Designing a minibinder against a Rhodnius rotatin domain protein

The target is a rotatin N-terminal domain-containing protein from Rhodnius, or possibly one domain of it: MSFMSGHKLLSRTLAISVMRNLVLNTSNKQKFIVADKLLQTISDLLLDGSIKEREIHDIALITWYLIANSHRGKNAIKAVGLASRLKFTITKDSNPNLMPLLNEILVILK

The starting design is a minibinder of 63 residues: MKIDEKKVLRNIADQLAELGKDPELYKNLRKFLKEEYGFTDEEYDEFLAELYEEKKKAKKEKK

Backbone model:
Amino acid sequence: MSFMSGHKLLSRTLAISVMRNLVLNTSNKQKFIVADKLLQTISDLLLDGSIKEREIHDIALITWYLIANSHRGKNAIKAVGLASRLKFTITKDSNPNLMPLLNEILVILK
Amino acid sequence: MKIDEKKVLRNIADQLAELGKDPELYKNLRKFLKEEYGFTDEEYDEFLAELYEEKKKAKKEKK
Repeated sequence: MSFMSGHKLLSRTLAISVMRNLVLNTSNKQKFIVADKLLQTISDLLLDGSIKEREIHDIALITWYLIANSHRGKNAIKAVGLASRLKFTITKDSNPNLMPLLNEILVILK
Repeated sequence: MKIDEKKVLRNIADQLAELGKDPELYKNLRKFLKEEYGFTDEEYDEFLAELYEEKKKAKKEKK
């Protein structure tokens, strides 16, 4: 019948990983930049006390790709608070493997 | 802070299913799922069906 979020295969973690894979395709980037409901959803996930490191890593990768060489991407990311929430979550939980990616994101958003 | 996981999954799945209407957007997804998650072709089809189910649920909620 159902298991793990009512689906056989689809889970939150997998959905985020699929999103990361799709956004790394340059032709998809603009469609994600204008998906403000989706961006707000992943931003709000960073406030979840049970968020997994894998999910944080994928959200950070999504953010990094969307802001690279894109003023519209930077604005969309800032509008949903993703950069500040990534900074807080990664530094609070002492995620040393994620610090280089966070630093790249923060440099781009200066 | 407590997150409603079903609502979050529905929002993500709905947006991904809408994007998946364009086959070019999903061009390499099957390869990714096969290599990273070991999906068979049947599992890939089921995953897409599950995404579409969430899109249909989200559409009803917009009414």

The site is mostly helical, with a nonpolar surface that includes target L14, A15, V18, M19, L22, F32, L38 and L45. The binder's first two helices lie across it, while the third meets a target loop running from H7 to L10. Every structure and outcome here is a prediction from a structural model, unverified by experiment. Each variant is made from the best design so far, called the template.

The first variant is E5->Q/I12->V/L25->M/E50->W, and predicted binding deteriorates versus the template. Q5 gives up a salt bridge to target R12, V12 loses target A15, L38 and T41, and M25 leaves target N28 and K31 for L22. E50 hydrogen bonds to the backbone of target K8, L9 and L10, whereas W50 finds no lasting contact. The whole binder shifts too, so no single replacement can be blamed.

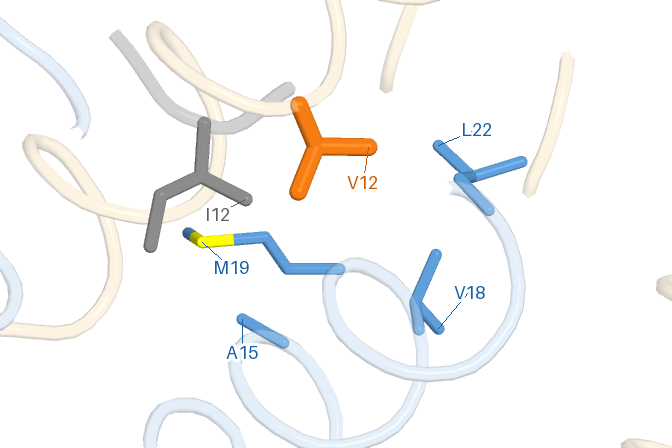
I12->V near target A15, V18, M19 and L22, with the old binder overlaid on the new pose, the old side chain gray, the new one orange and target residues blue. Here and below, any dashes link polar atoms that lie close in one sampled model; some don't hold up in repeat predictions, and the text doesn't count them.

Next comes E54->Y, and the verdict is a large predicted loss. In the third helix, E54 hydrogen bonds to target H7, while tyrosine rests on target L10 instead. Binder L16, L25 and Y26 also lose contacts, suggesting that the bond to the loop helps seat the rest of the binder.

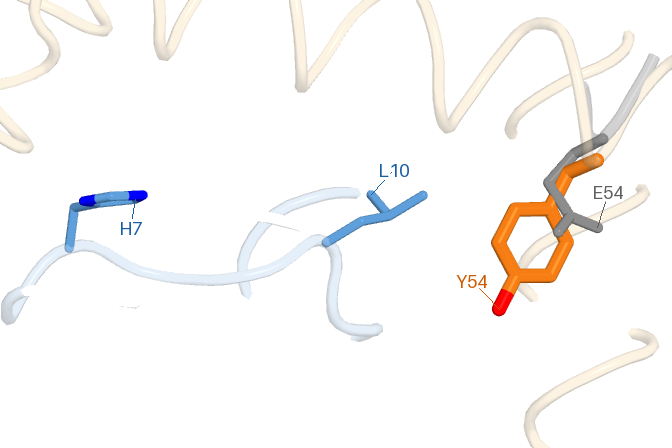
E54->Y beside target H7 and L10.

For I3->V/L16->A/F32->L/E50->K, the computed call is far worse. The binder has no reliable placement, so only the old contacts offer clues. Alanine removes most of the side chain covering target A15, V18 and M19, and lysine cannot accept hydrogen bonds from the target loop as E50 can. Either might contribute, as might the other replacements.

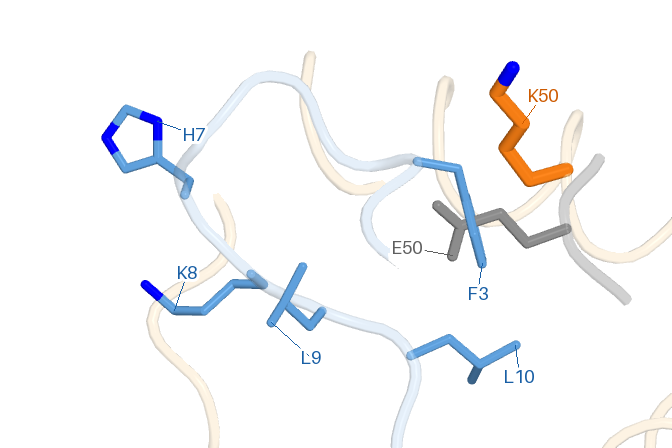
E50->K with target H7, K8, L9 and L10.

Versus the template, I3->V/F32->M/F39->T/E43->R is predicted to be a much weaker binder. In the template, I3 touches target D48, binder F32 lies against target S17 and N21, and F39 and E43 share target L9. Losing aromatic packing may matter, but the new arrangement is too uncertain to tell.

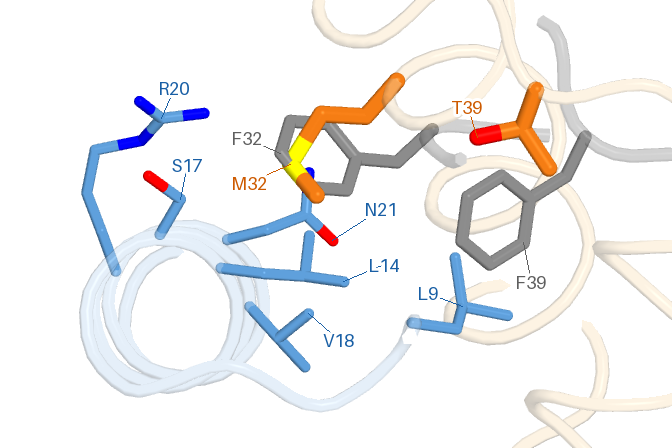
F32->M/F39->T with target L9, L14, S17, V18, R20 and N21.

The change L33->M is predicted to destabilize binding. In the second helix, leucine only grazes target L14 and V18, and the longer methionine settles against both. Meanwhile binder L25 loses target K31 and binder Y26 loses target L22, so a closer local fit may come at the expense of the helix's other end.

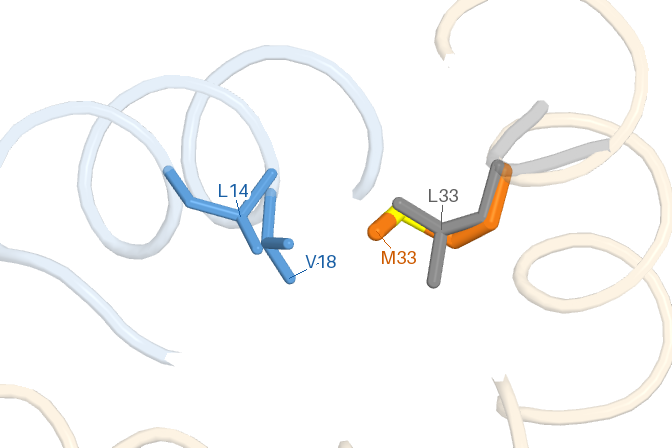
L33->M next to target L14 and V18.

With E5->D, modelled binding declines relative to the template. Aspartate keeps the salt bridge to target R12 and stays near the like charge of target D48, but binder I12 and L16 both lose target M19. Reaching the same partner with a shorter side chain may tug the first helix out of position.

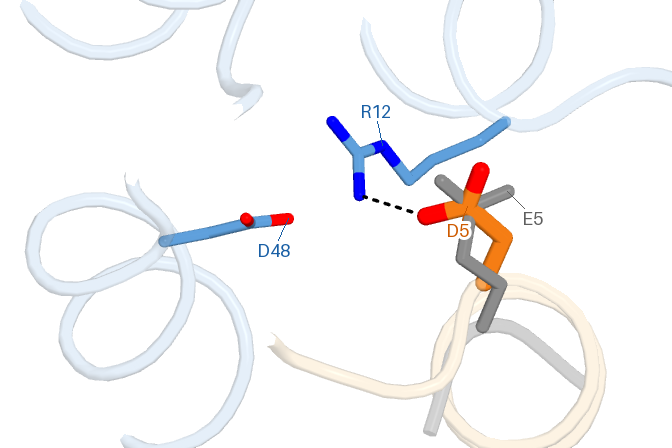
E5->D with target R12 and D48.

The verdict on I3->A is a large predicted loss. I3 sits in the binder's opening loop against target D48, and with alanine there the complex cannot be placed with confidence. A bulky side chain may anchor this end, though that modest contact hardly explains so large an effect.

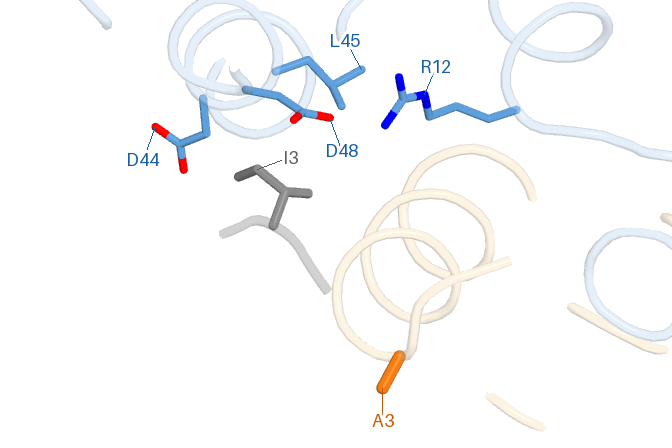
I3->A, with the variant overlaid on the earlier design's pose, near target R12, D44, L45 and D48.

N11->P/N28->R/F47->I/E54->S comes out far worse in the prediction, which yields no dependable binding geometry. Both asparagines are marginal to the interface, but proline tends to break a helix. The variant also removes the ring covering target L10, L14 and V18, along with the glutamate that bonds to target H7. These effects cannot be separated.

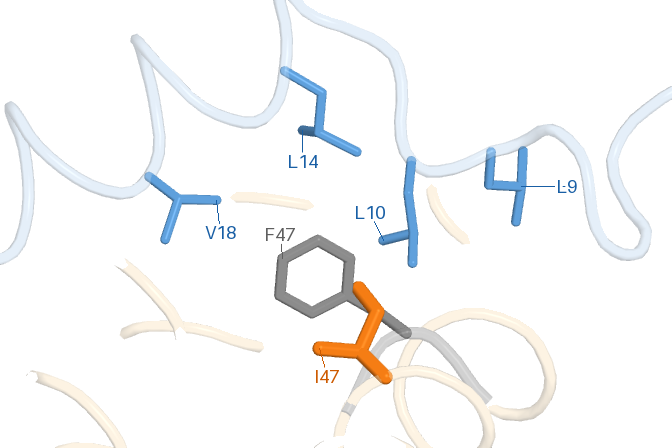
F47->I among target L9, L10, L14 and V18.

Compared with the template, I3->R/D22->S/F39->I/E50->F is expected to bind much more weakly. Where it sits is unresolved. Binder D22 has no regular partner to lose, but I3 meets target D48 and F39 meets target L9. Phenylalanine at position 50 also lacks the oxygens that hold the target loop's backbone, one plausible cause among several.

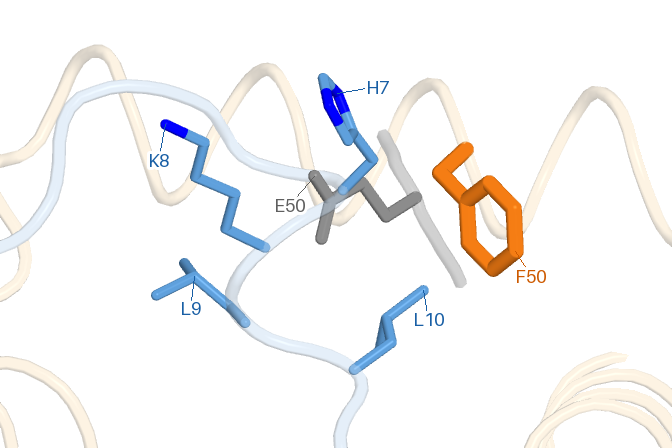
E50->F by the target loop from H7 to L10.

The replacement Y26->A is computed to be destabilizing for binding. Tyrosine reaches from the second helix to target L22, and alanine keeps no consistent contact. Binder L25 loses target K31, and target V18 passes from binder F47 to binder F32. That reshuffling apparently fails to make up for the missing ring.

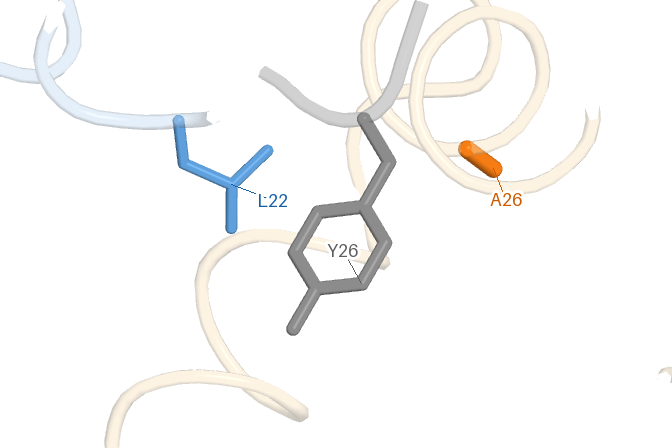
Y26->A beside target L22.

With L16->M/Y26->H/L29->F/F32->M, predicted binding falls far below the template's. The original side chains together cover a helical stretch of the target from A15 to L22. The replacements are mostly still nonpolar, which hints that shape matters here, but there is no trustworthy structure to confirm it.

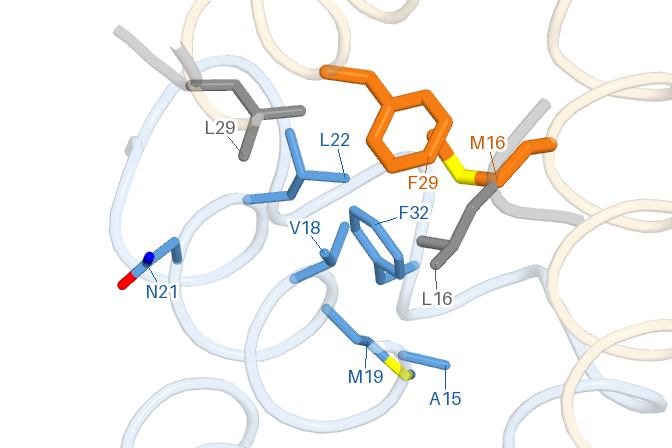
L16->M/L29->F with target A15, V18, M19, N21, L22 and F32.

Next is D22->Y/E24->Y/L33->M/E50->A, a heavy predicted loss. The tyrosines replace acids with little or no target contact, L33->M is already unfavorable alone, and alanine strips away the carboxylate that holds the target loop. The model finds no convincing position for the binder, and each replacement's share is unknown.

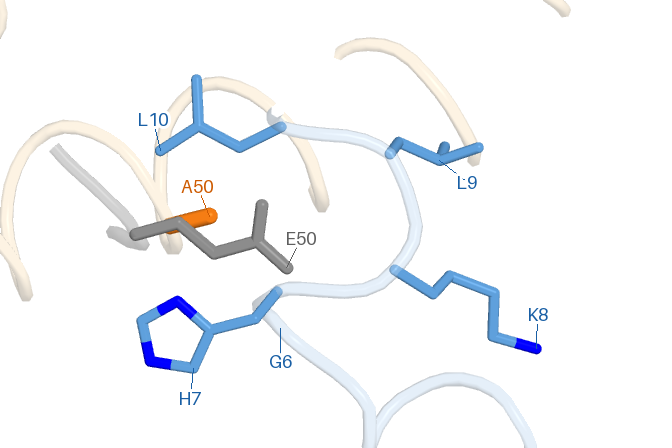
E50->A with the target stretch from G6 to L10.

For D14->L, the predicted call is far worse. D14, in the first helix, only brushes target K37, yet the variant has no well-defined placement. Losing a negative charge near that lysine could play a part, but the contacts do not account for the result.

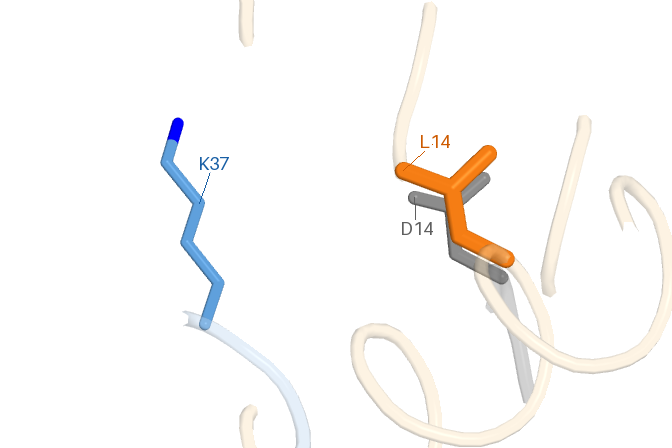
D14->L near target K37.

Versus the template, E50->Q is predicted to be the weaker binder. Glutamine is about the same size as glutamate but neutral, and of the backbone hydrogen bonds to target K8, L9 and L10 it keeps only the last. Binder E54 also lets go of target H7. The loop appears to favor a charged acceptor.

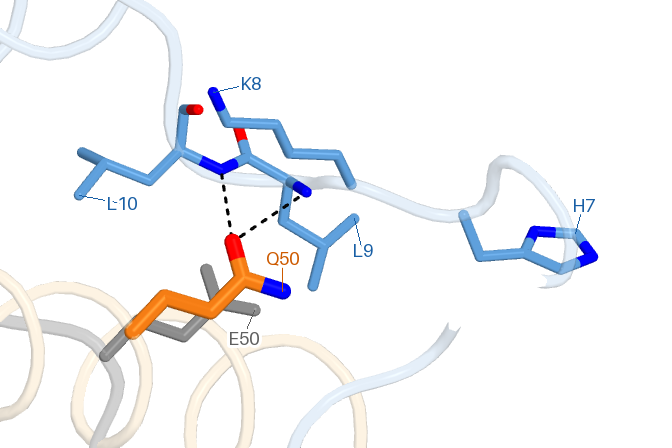
E50->Q alongside target H7, K8, L9 and L10.

With Q15->H, predicted binding improves greatly over the template. Glutamine, in the first helix, lies against target L38, and histidine keeps that contact while adding target F32. Its flat ring probably suits the aromatic neighbor while staying polar enough for the rim of an interface. This variant becomes the template.

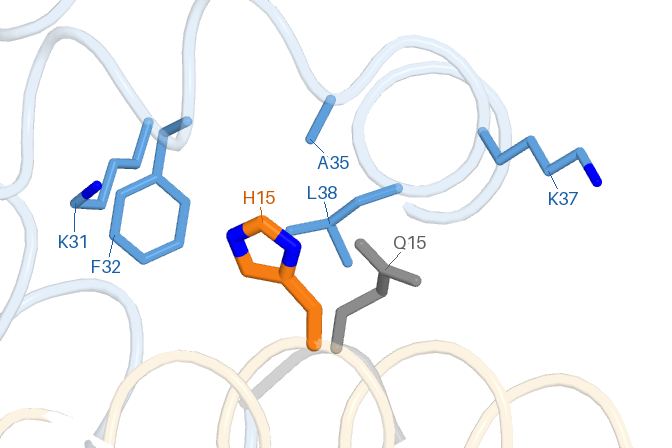
Q15->H among target K31, F32, A35, K37 and L38.

On that template, the verdict for A13->G is a large predicted loss. Alanine makes only glancing contact with target L10, but the glycine variant cannot be positioned reliably. Since glycine makes a backbone more flexible, a less stable first helix is a likelier cause than lost packing.

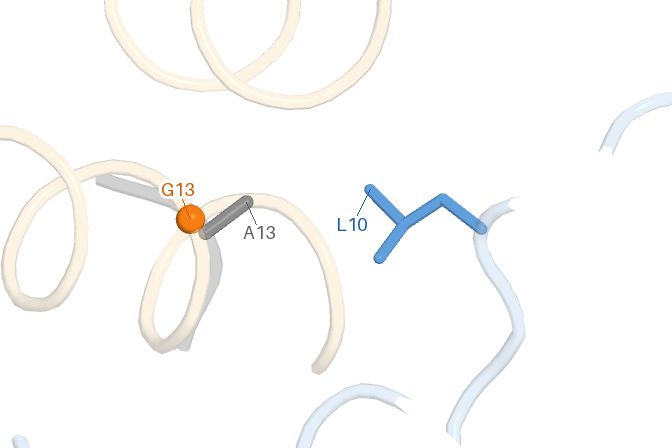
A13->G near target L10.

E50->Q returns, now alongside binder H15, and the computed call is worse. This time glutamine hydrogen bonds to the backbone of target H7, L9 and L10, so the loop stays engaged. The contacts alone do not explain the decline, but the result in both backgrounds fits a preference for glutamate's negative charge.

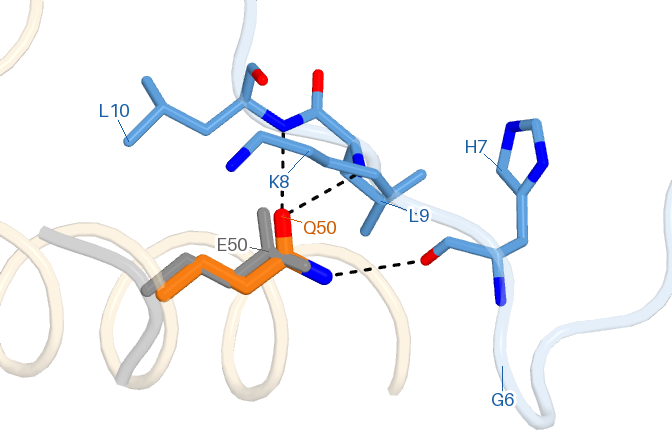
E50->Q with target G6, H7, K8, L9 and L10.

Against the template, I3->L/V8->I/I12->F/L16->I is predicted to be the stronger binder. F12 keeps isoleucine's contacts with target A15, M19 and L38 and extends to target R12, I16, T41, I42 and L45, apparently filling a largely nonpolar pocket. Binder L3 trades target D44 for L45 while keeping D48, and binder I8 gives up target L45. Binder I16 and L19 both gain target L22.

There are costs, as binder N11 loses a hydrogen bond to target T41 and F47 loses target L10. The new ring is the most conspicuous change, but no variant isolates it, so the credit belongs to the set. All four replacements pass into the template.

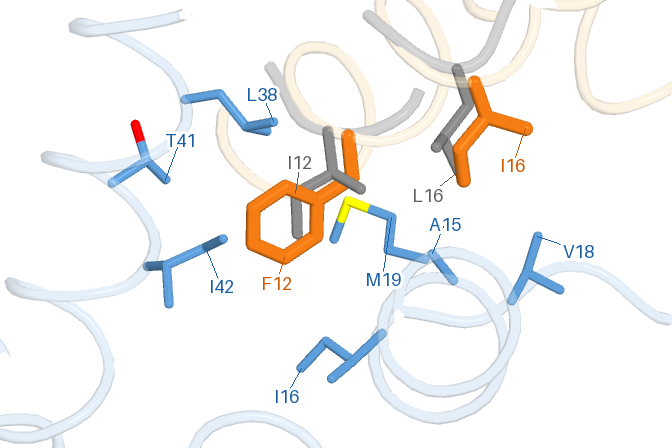
I12->F/L16->I with target A15, I16, V18, M19, L38, T41 and I42.

The change Y37->E is predicted to be strongly destabilizing for binding. Tyrosine, in the second helix, rests on target L14 and S17 and hydrogen bonds to target S17 and R54. Glutamate keeps target L14 and forms a salt bridge with R54 but loses S17, and binder L25 loses its backbone hydrogen bond to target N28. An ion pair seems a poor substitute for a residue that both packs and hydrogen bonds.

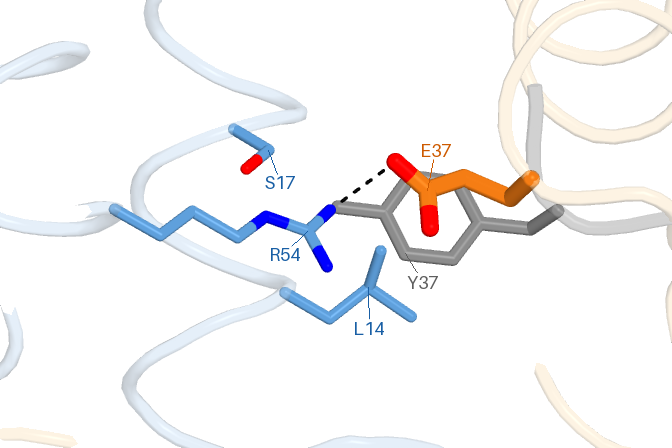
Y37->E with target L14, S17 and R54.

The best design carries I3->L/V8->I/I12->F/Q15->H/L16->I, has a confidently modelled interface, and is predicted to bind far better than the start: MKLDEKKILRNFADHIAELGKDPELYKNLRKFLKEEYGFTDEEYDEFLAELYEEKKKAKKEKK

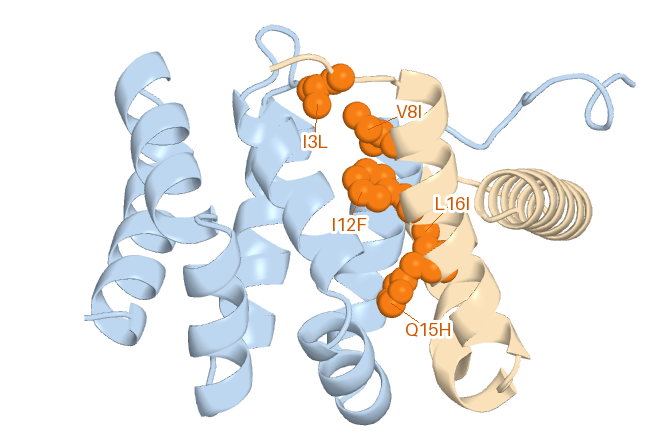
The whole final complex, with the target pale blue, the binder pale orange and side chains that differ from the start as orange spheres.

The predictions favor a binder whose first helix fills the target's nonpolar surface. That means F12 in the pocket around target A15, M19 and L38, together with the aliphatic L3, I8 and I16 of the binder, and a histidine at position 15 against target F32 and L38. In the second helix, they favor Y26 on target L22, leucine over methionine at position 33, and Y37 linking target S17 and R54.

At the polar contacts they favor glutamates: E5 for target R12, E50 for the target loop's backbone and E54 for target H7. They argue against shortening E5, neutralizing E50, cutting positions 3 or 26 down to alanine, swapping Y37 for an acid, or putting glycine in the middle of the first helix. Even binder residues that scarcely meet the target, such as A13 and D14, are best kept on this evidence.